# Tuning a minibinder against a Streptomyces DUF4232 protein

A tryptophan ends the chain of this target, a DUF4232 domain-containing protein from Streptomyces sp. CB02009. It lies at one edge of a site made of loops and largely hydrophobic strands. The binder is a helical miniprotein of 68 residues. Every structure and every change in binding described here comes from prediction, not from experiment.

Target sequence: MEASSGPGGAAGPGGGVTLADGTAPCGTGQIRFEMRTVAEALRRVILVAVNTGERPCRLPATHPTVRFDEVAEAAIPSGVQGEAVVLAPSQRAFAGIVFPAVASPGRRGQSTRVSVALAPDDQPTWVTVRPGLTVRSAEVSGWFAASW

Starting binder: SVGDIEYIFTDEGLKEFLKVMKELIEKGEHTKKQKENFIKLYPYIRWFKDNKELLKELDKVKKLLEKN

Modelled complex:
Amino acid sequence: MEASSGPGGAAGPGGGVTLADGTAPCGTGQIRFEMRTVAEALRRVILVAVNTGERPCRLPATHPTVRFDEVAEAAIPSGVQGEAVVLAPSQRAFAGIVFPAVASPGRRGQSTRVSVALAPDDQPTWVTVRPGLTVRSAEVSGWFAASW
Amino acid sequence: SVGDIEYIFTDEGLKEFLKVMKELIEKGEHTKKQKENFIKLYPYIRWFKDNKELLKELDKVKKLLEKN
Repeated sequence: MEASSGPGGAAGPGGGVTLADGTAPCGTGQIRFEMRTVAEALRRVILVAVNTGERPCRLPATHPTVRFDEVAEAAIPSGVQGEAVVLAPSQRAFAGIVFPAVASPGRRGQSTRVSVALAPDDQPTWVTVRPGLTVRSAEVSGWFAASW
Repeated sequence: SVGDIEYIFTDEGLKEFLKVMKELIEKGEHTKKQKENFIKLYPYIRWFKDNKELLKELDKVKKLLEKN
């Protein structure tokens, strides 16, 4: 029997990687991102992260890395710190995104592609925002739990 | 539900949240958890919300909470 075919990564107990608190960091493959607009405020967007995996995971303590196209600078941290968030399967967290004083409206039917990464070094995920907006920069908050 | 952050994203939801918090504080019925949640959310709401009248009310409730 090929009893243990993963000798390298599973040196610890049970083969899982856990932090001191017993919860692994969220991986990019576990998280689905959504962008939600606010009807009363065109210059405000809510970034939602959903744990689509089967295990709880911990979001980074820092803000997400958000870019509004491949060449734009990443959104600037707002100074609004999030909280420590552990997402059970299907649970959600949110971060806020605020655009500067004026963002140009896009054409009707146009959308904006936004790249999101949990941390600067992580692989980004592309998310579509409607309606499309042309923005030069934005501010982003840290993560907050979506329900308490 | 109480503590569901999504309701504060609308003007109507934030208005109701502030009304309930004010009533609880005035009656002395707010809990430690409610106070902690308000303090945590205050800078986010103040930064994110684009409605001057609601922000004035937010600041009034914060001042009321600090006295109690």

At the start, binder helix 1 lies against target Phe94 and Ile46. Helix 3 runs from the terminal Trp148 past Phe144 to Val80 and Val98. Each design is compared with the working design, the best up to that point.

## I5P

Binder Ile5, in helix 1, rests against target Phe94, Ala146 and Trp148. With proline there, predicted affinity is essentially unchanged, and the swap is set aside. Proline gives up Ala146 but still reaches both aromatics, which may be enough.

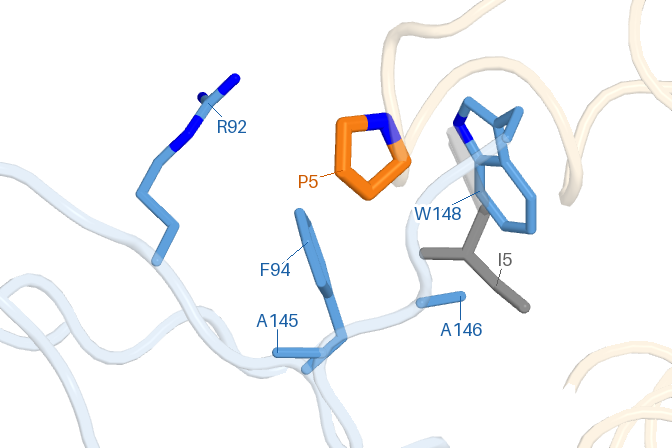
I5P near target Phe94, Ala146 and Trp148, with the old side chain in gray, the new in orange and target residues in blue. Only one of the repeated predictions is pictured each time, with dashes for its possible hydrogen bonds; some don't hold up in repeat predictions, and the text doesn't count them.

## D50P

Binder Asp50 sits in the loop after helix 3, against target Arg44. The proline variant outperforms the start in silico and becomes the working design. Pro50 has no lasting contact with the target, so any benefit is probably indirect, perhaps through a stiffer loop. Elsewhere, binder Phe9 now reaches target Phe144, and binder Thr10 meets target Val38.

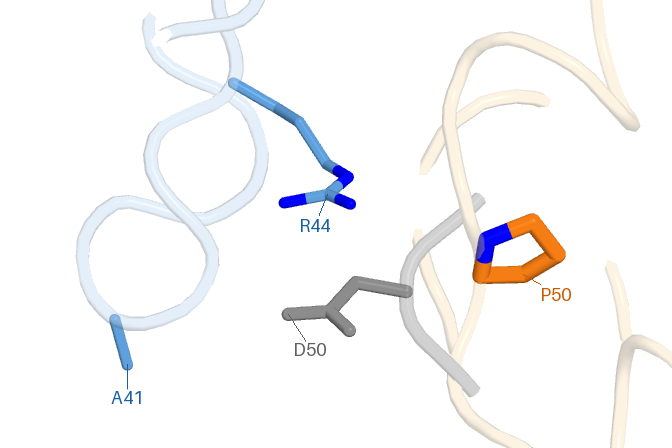
D50P beside target Ala41 and Arg44.

## F17M + N37I

Binder Phe17 in helix 2 and Asn37 in helix 3 both touch target Trp148, and Asn37 also hydrogen-bonds to the backbone of target Ser147. Predicted affinity holds level, so neither swap is kept. Both new side chains still meet Trp148, and their nonpolar contact may offset the lost hydrogen bond.

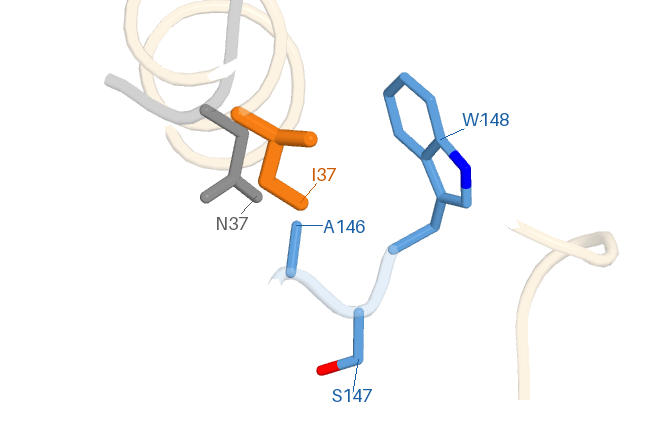
N37I near target Ala146, Ser147 and Trp148.

## K33R + L41R

In helix 3, binder Lys33 hydrogen-bonds to target Ser147, while Leu41 nestles against target Phe144 and Ala146. Predicted affinity falls, and the pair is dropped. Arg33 bonds to the backbone of target Trp148. Arg41 leaves its hydrophobic partners for a salt bridge with target Glu83, a bond to the Ser147 backbone and contact with Trp148. That may be a poor trade, though either swap could be responsible.

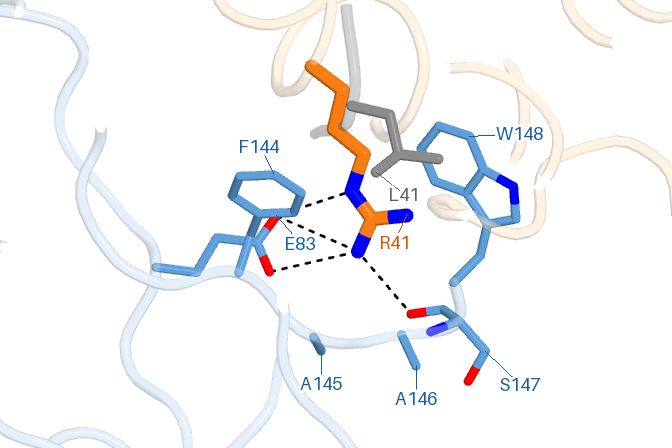
L41R among target Glu83, Phe144, Ala146 and Trp148.

## K40H

Binder Lys40, in helix 3, only grazes target Glu83 and Ala145. Histidine makes no appreciable difference to predicted affinity and is not adopted. It hydrogen-bonds to Glu83 and the Ala145 backbone, but binder Lys33 and Trp47 lose hydrogen bonds of their own, possibly cancelling the gain.

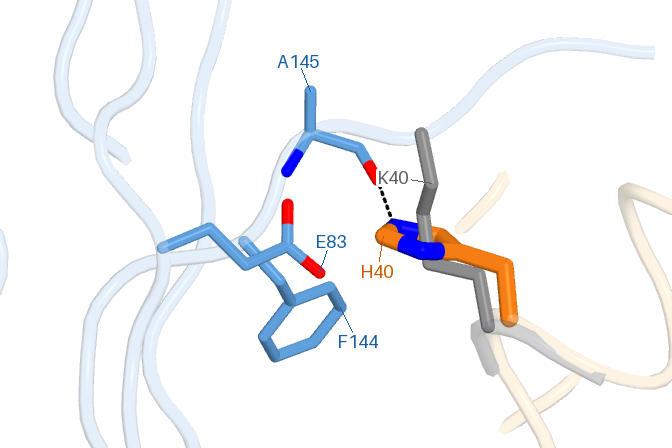
K40H with target Glu83, Phe144 and Ala145.

## Q34F + Y44K

Both positions are in helix 3. Binder Gln34 brushes target Trp148, while Tyr44 lies against target Val80, Ser141 and Phe144 and bonds to the Gln81 backbone. This design underperforms badly in silico and is discarded. Phe34 settles against Trp148, but Lys44 retains only Val80 and Phe144. Putting a flexible, charged chain in place of a broad ring is the likelier cause, although the pair cannot prove it.

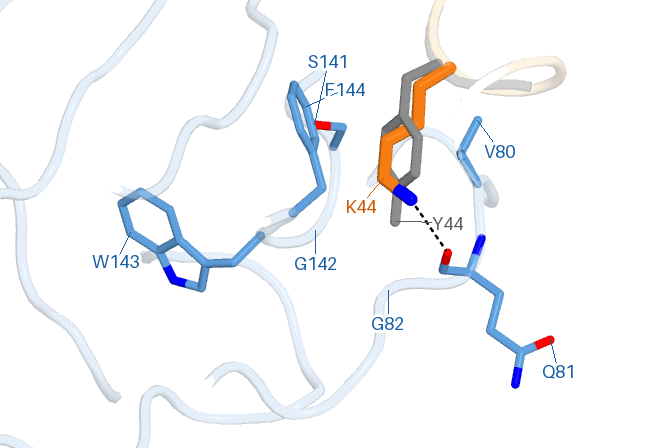
Y44K near target Val80, Gln81, Ser141 and Phe144.

## D11V + W47Q

Binder Asp11, in helix 2, makes glancing contact with target Leu42. Binder Trp47, in helix 3, spans target Ser78, Val80, Gly96 to Val98 and Glu139 to Ser141, with a hydrogen bond to Glu139. Predicted affinity is far lower, and the working design stands. Val11 meets target Glu40. Gln47 touches just Val80 and Val98 and bonds to the Gly96 backbone. The loss of so much tryptophan surface is a plausible cause, though Val11 may contribute.

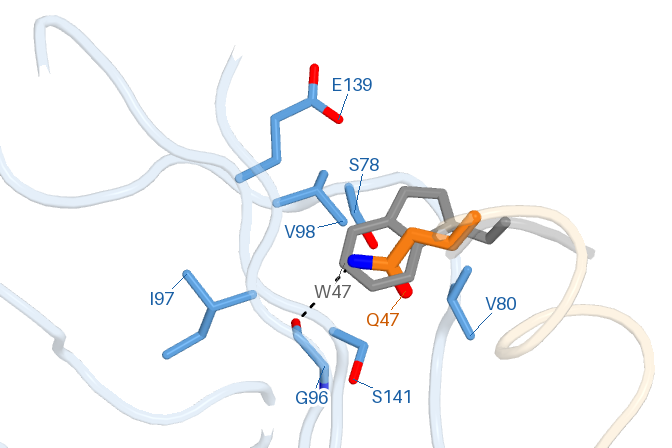
W47Q with target Val80, Gly96, Val98 and Glu139.

## F9M

Binder Phe9, in helix 1, contacts target Ile46 and Phe144. Predicted affinity rises sharply with methionine, and F9M joins D50P in the working design. Met9 has the same partners, so its contacts alone do not explain the gain. A slimmer, more flexible side chain may let the binder seat better. In keeping with that, binder Gly3 gains a backbone hydrogen bond to target Trp148, and binder Asn37 and Leu41 reach target Ala146 and Trp148, respectively.

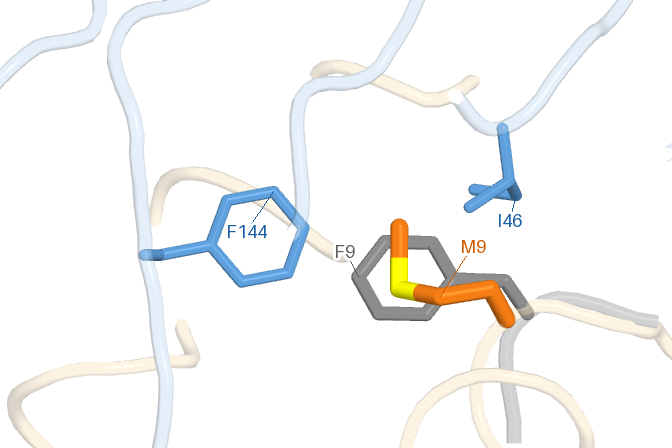
F9M beside target Ile46 and Phe144.

## Y44P

Binder Tyr44 now touches target Val80, Gln81, Ser141 and Phe144 and bonds to the Gly82 backbone. Proline brings a steep fall in predicted affinity, so tyrosine stays. Like lysine earlier, Pro44 keeps only Val80 and Phe144, suggesting that the ring's reach and its hydroxyl matter. Proline may also distort helix 3.

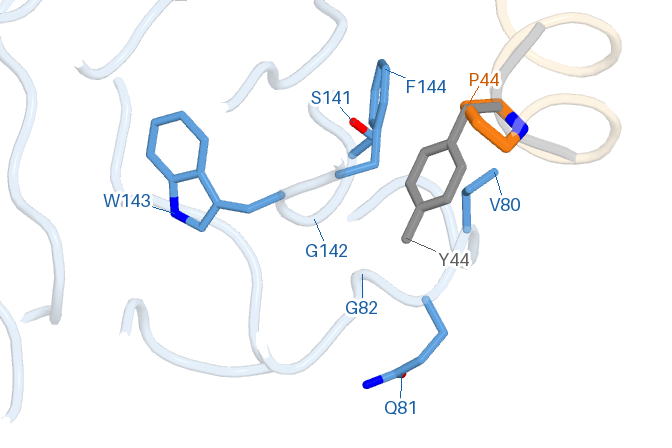
Y44P near target Val80, Gly82, Ser141 and Phe144.

## T10S

Binder Thr10, in the loop after helix 1, leans on target Val38. The serine variant performs about equally in silico and is not taken forward. Without the methyl group it hardly reaches Val38, so this contact seems to contribute little.

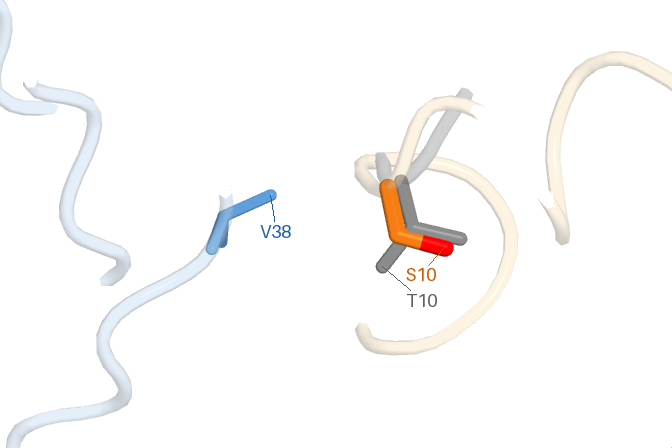
T10S next to target Val38.

## E6M

Binder Glu6, in helix 1, forms a salt bridge with target Arg36 and touches target Phe94. Predicted affinity stays about where it was, and glutamate remains. Met6 lies against both residues and adds target Ile46, so hydrophobic contact apparently makes up for the missing charge pair.

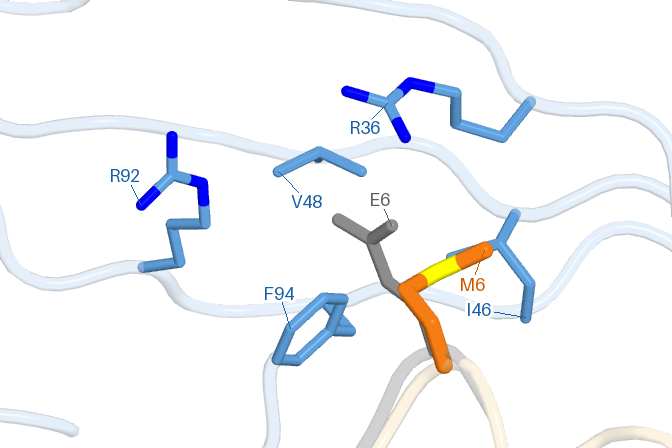
E6M with target Arg36, Ile46 and Phe94.

## L41K

Binder Leu41 now sits among target Phe144, Ala146 and Trp148. With lysine, predicted affinity is much lower, and the swap is rejected. Like arginine before it, Lys41 pairs with target Glu83 and bonds to the Ser147 backbone, while losing Phe144 and Ala146. This single swap supports the inference that polar bonds cannot replace the hydrophobic fit here.

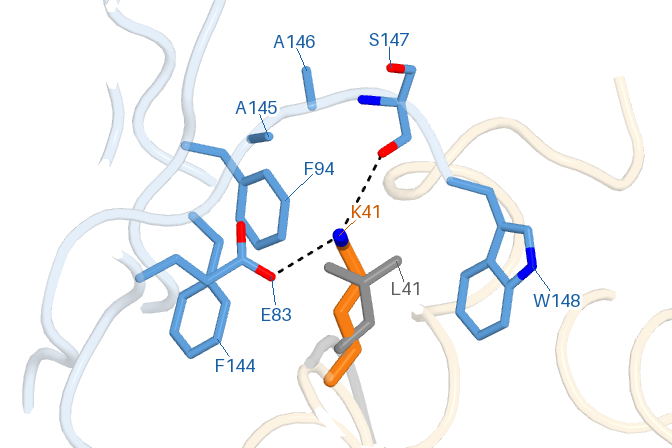
L41K among target Glu83, Phe144, Ala146 and Trp148.

## W47Y

Binder Trp47 covers the patch around target Val80, Val98 and Ser141 and hydrogen-bonds to target Glu139. Tyrosine underperforms it by a wide margin in silico, so tryptophan stays. Tyr47 bonds to the backbone of target Glu139 and Val140, but no longer lies against them or Ile97. As with glutamine, new backbone bonds do not seem to make up for a smaller surface.

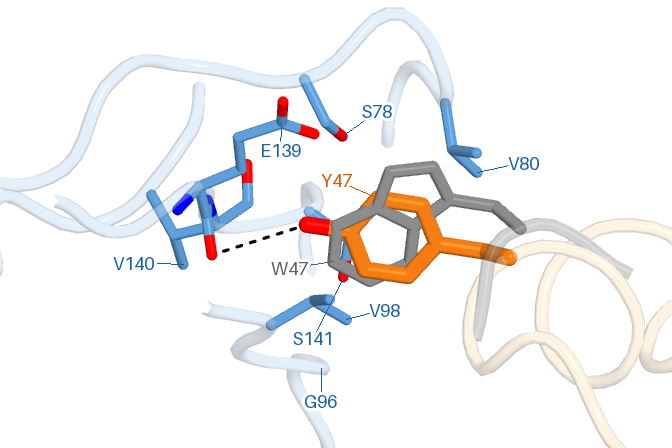
W47Y near target Val80, Val98, Glu139 and Val140.

## D11L + F38Y

In the working design, binder Asp11 now forms a salt bridge with target Arg44, and binder Phe38, in helix 3, skims target Trp148. Predicted affinity falls a long way, and both swaps are dropped. Leu11 only brushes target Leu42, while Tyr38 makes fuller contact with Trp148. The salt bridge is gone, as is the contact between binder Met9 and target Phe144. Either loss could matter, and the swaps' shares cannot be separated.

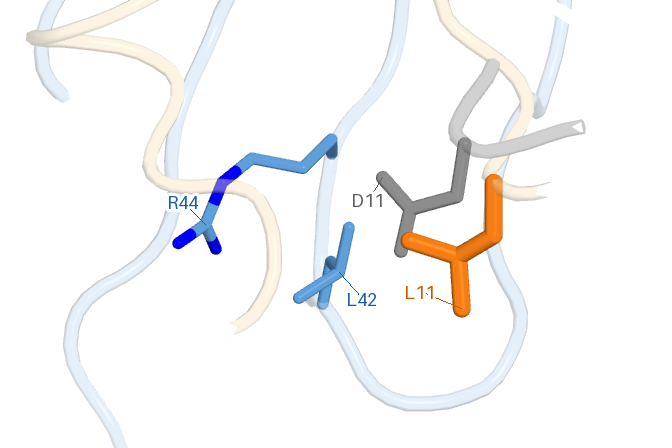
D11L near target Leu42 and Arg44.

## Y44N + W47F

Binder Tyr44 and Trp47 lie a helical turn apart and share target Val80 and Ser141, with hydrogen bonds to target Gly82 and Glu139, respectively. Predicted affinity is lower, and the original pair is retained. Asn44 touches only target Phe144. Phe47 preserves most of the tryptophan's contacts but loses Ile97 and the hydrogen bond. Reduced coverage again fits, though the contacts do not explain why this costs less than W47Y alone.

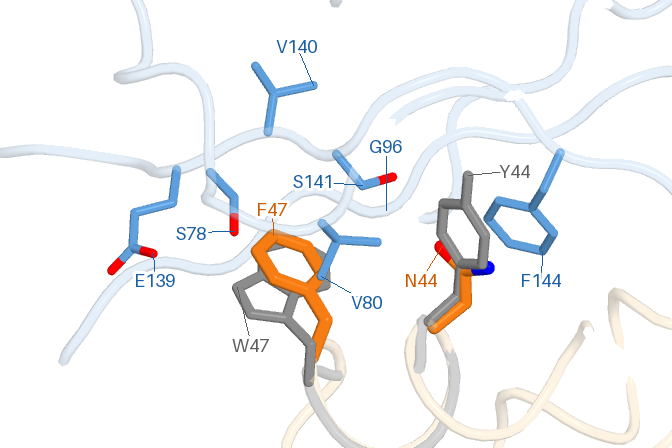
Y44N + W47F with target Val80, Glu139, Ser141 and Phe144.

## D11F

Binder Asp11 makes its salt bridge to target Arg44 from helix 2. Phenylalanine underperforms in silico and is not kept. Its ring rests against target Glu40 instead. Valine, leucine and phenylalanine have each appeared here in designs with lower predicted affinity, which suggests that this charged edge of the site suits a polar side chain.

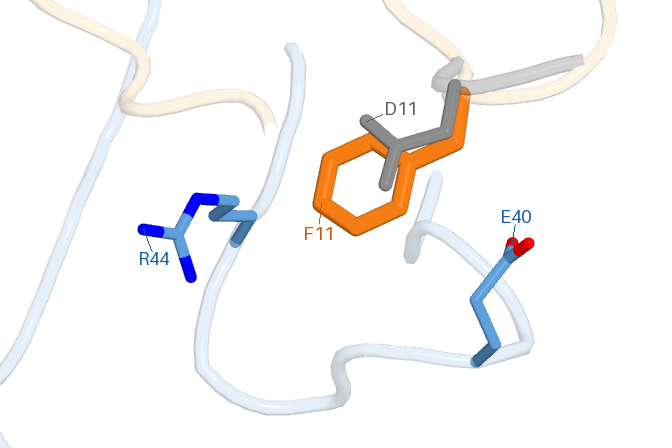
D11F near target Glu40 and Arg44.

## F17S

Binder Phe17 lies against target Trp148. Predicted affinity falls with serine, leaving the working design as it was. Ser17 still touches Trp148 and adds a hydrogen bond, but binder Gly3 loses its own bond to that residue, and binder Met9 loses target Phe144. Since methionine was tolerated here alongside N37I, hydrophobic bulk probably matters more than aromaticity.

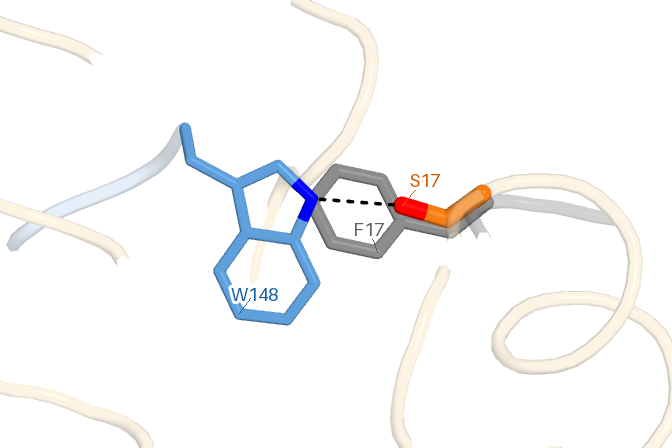
F17S beside target Trp148.

## F38M

Binder Phe38 has only marginal contact with target Trp148. Predicted affinity scarcely moves with methionine, and the swap is left out. Met38 is just as peripheral, which probably explains the indifference.

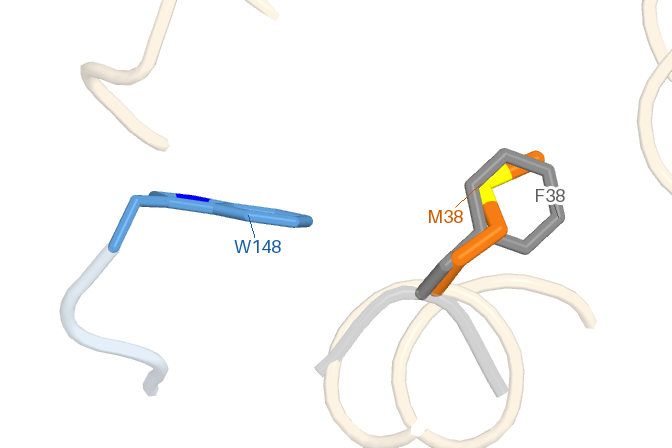
F38M near target Trp148.

## G3F + K49M

Both binder residues sit in loops and hydrogen-bond through the backbone, Gly3 to target Trp148 and Lys49 to target Arg44. Predicted affinity is higher, and both swaps enter the working design. Phe3 keeps its bond and adds side-chain contact with Trp148. Met49 loses its bond and only grazes Arg44, which binder Pro50 now touches. Extra cover for the tryptophan could explain the gain, as could removing a positive charge near the arginine. Neither swap is tested alone.

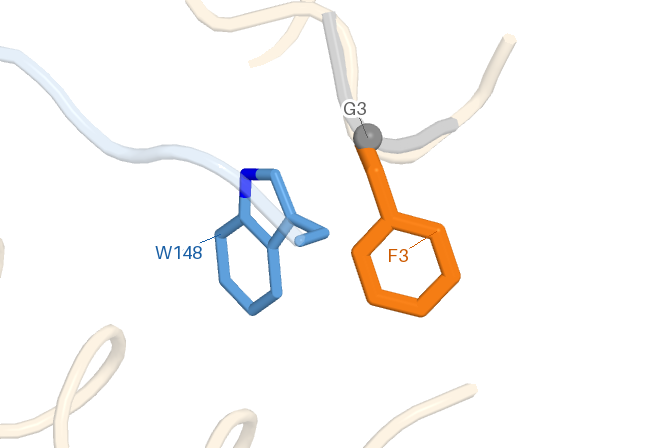
G3F beside target Trp148.

## The resulting binder

The best design carries G3F + F9M + K49M + D50P. Its predicted affinity is far higher than that of the starting binder, and its interface is modelled with confidence.

Final binder: SVFDIEYIMTDEGLKEFLKVMKELIEKGEHTKKQKENFIKLYPYIRWFMPNKELLKELDKVKKLLEKN

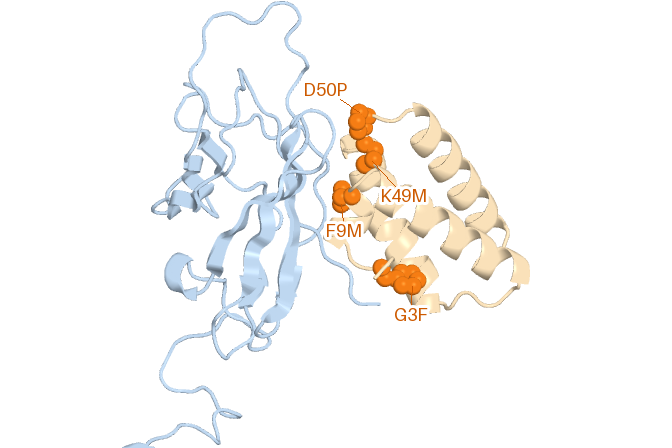
The whole final complex, with the target in pale blue, the binder in pale orange and the side chains that differ from the start as orange spheres.

## What the target wants

The predictions favor a hydrophobic core built on binder helix 3. They call for tryptophan at 47 across target Val80, Gly96, Val98 and Glu139 to Ser141, tyrosine at 44 between target Val80 and Phe144, and leucine at 41 against target Phe144, Ala146 and Trp148. Binder Phe48 also makes broad contact, around target Val38, Arg44 and Ile46, but is never varied.

On helix 1, methionine at 9 is clearly preferred to phenylalanine against target Ile46 and Phe144. Target Trp148 appears to suit bulky nonpolar neighbors at binder position 17 and possibly 3. Near target Arg44, the predictions favor proline at binder position 50 and aspartate at 11, although the aspartate's salt bridge is absent from the final model, where it lies near the like-charged target Glu40. Binder positions 5, 6, 10, 38 and 40 tolerate the single swaps tried.

The predictions disfavor smaller side chains at binder positions 17, 44 and 47, a positive charge at 41 and hydrophobic replacements at 11. Above all, they argue against giving up a close hydrophobic fit for a new hydrogen bond or salt bridge.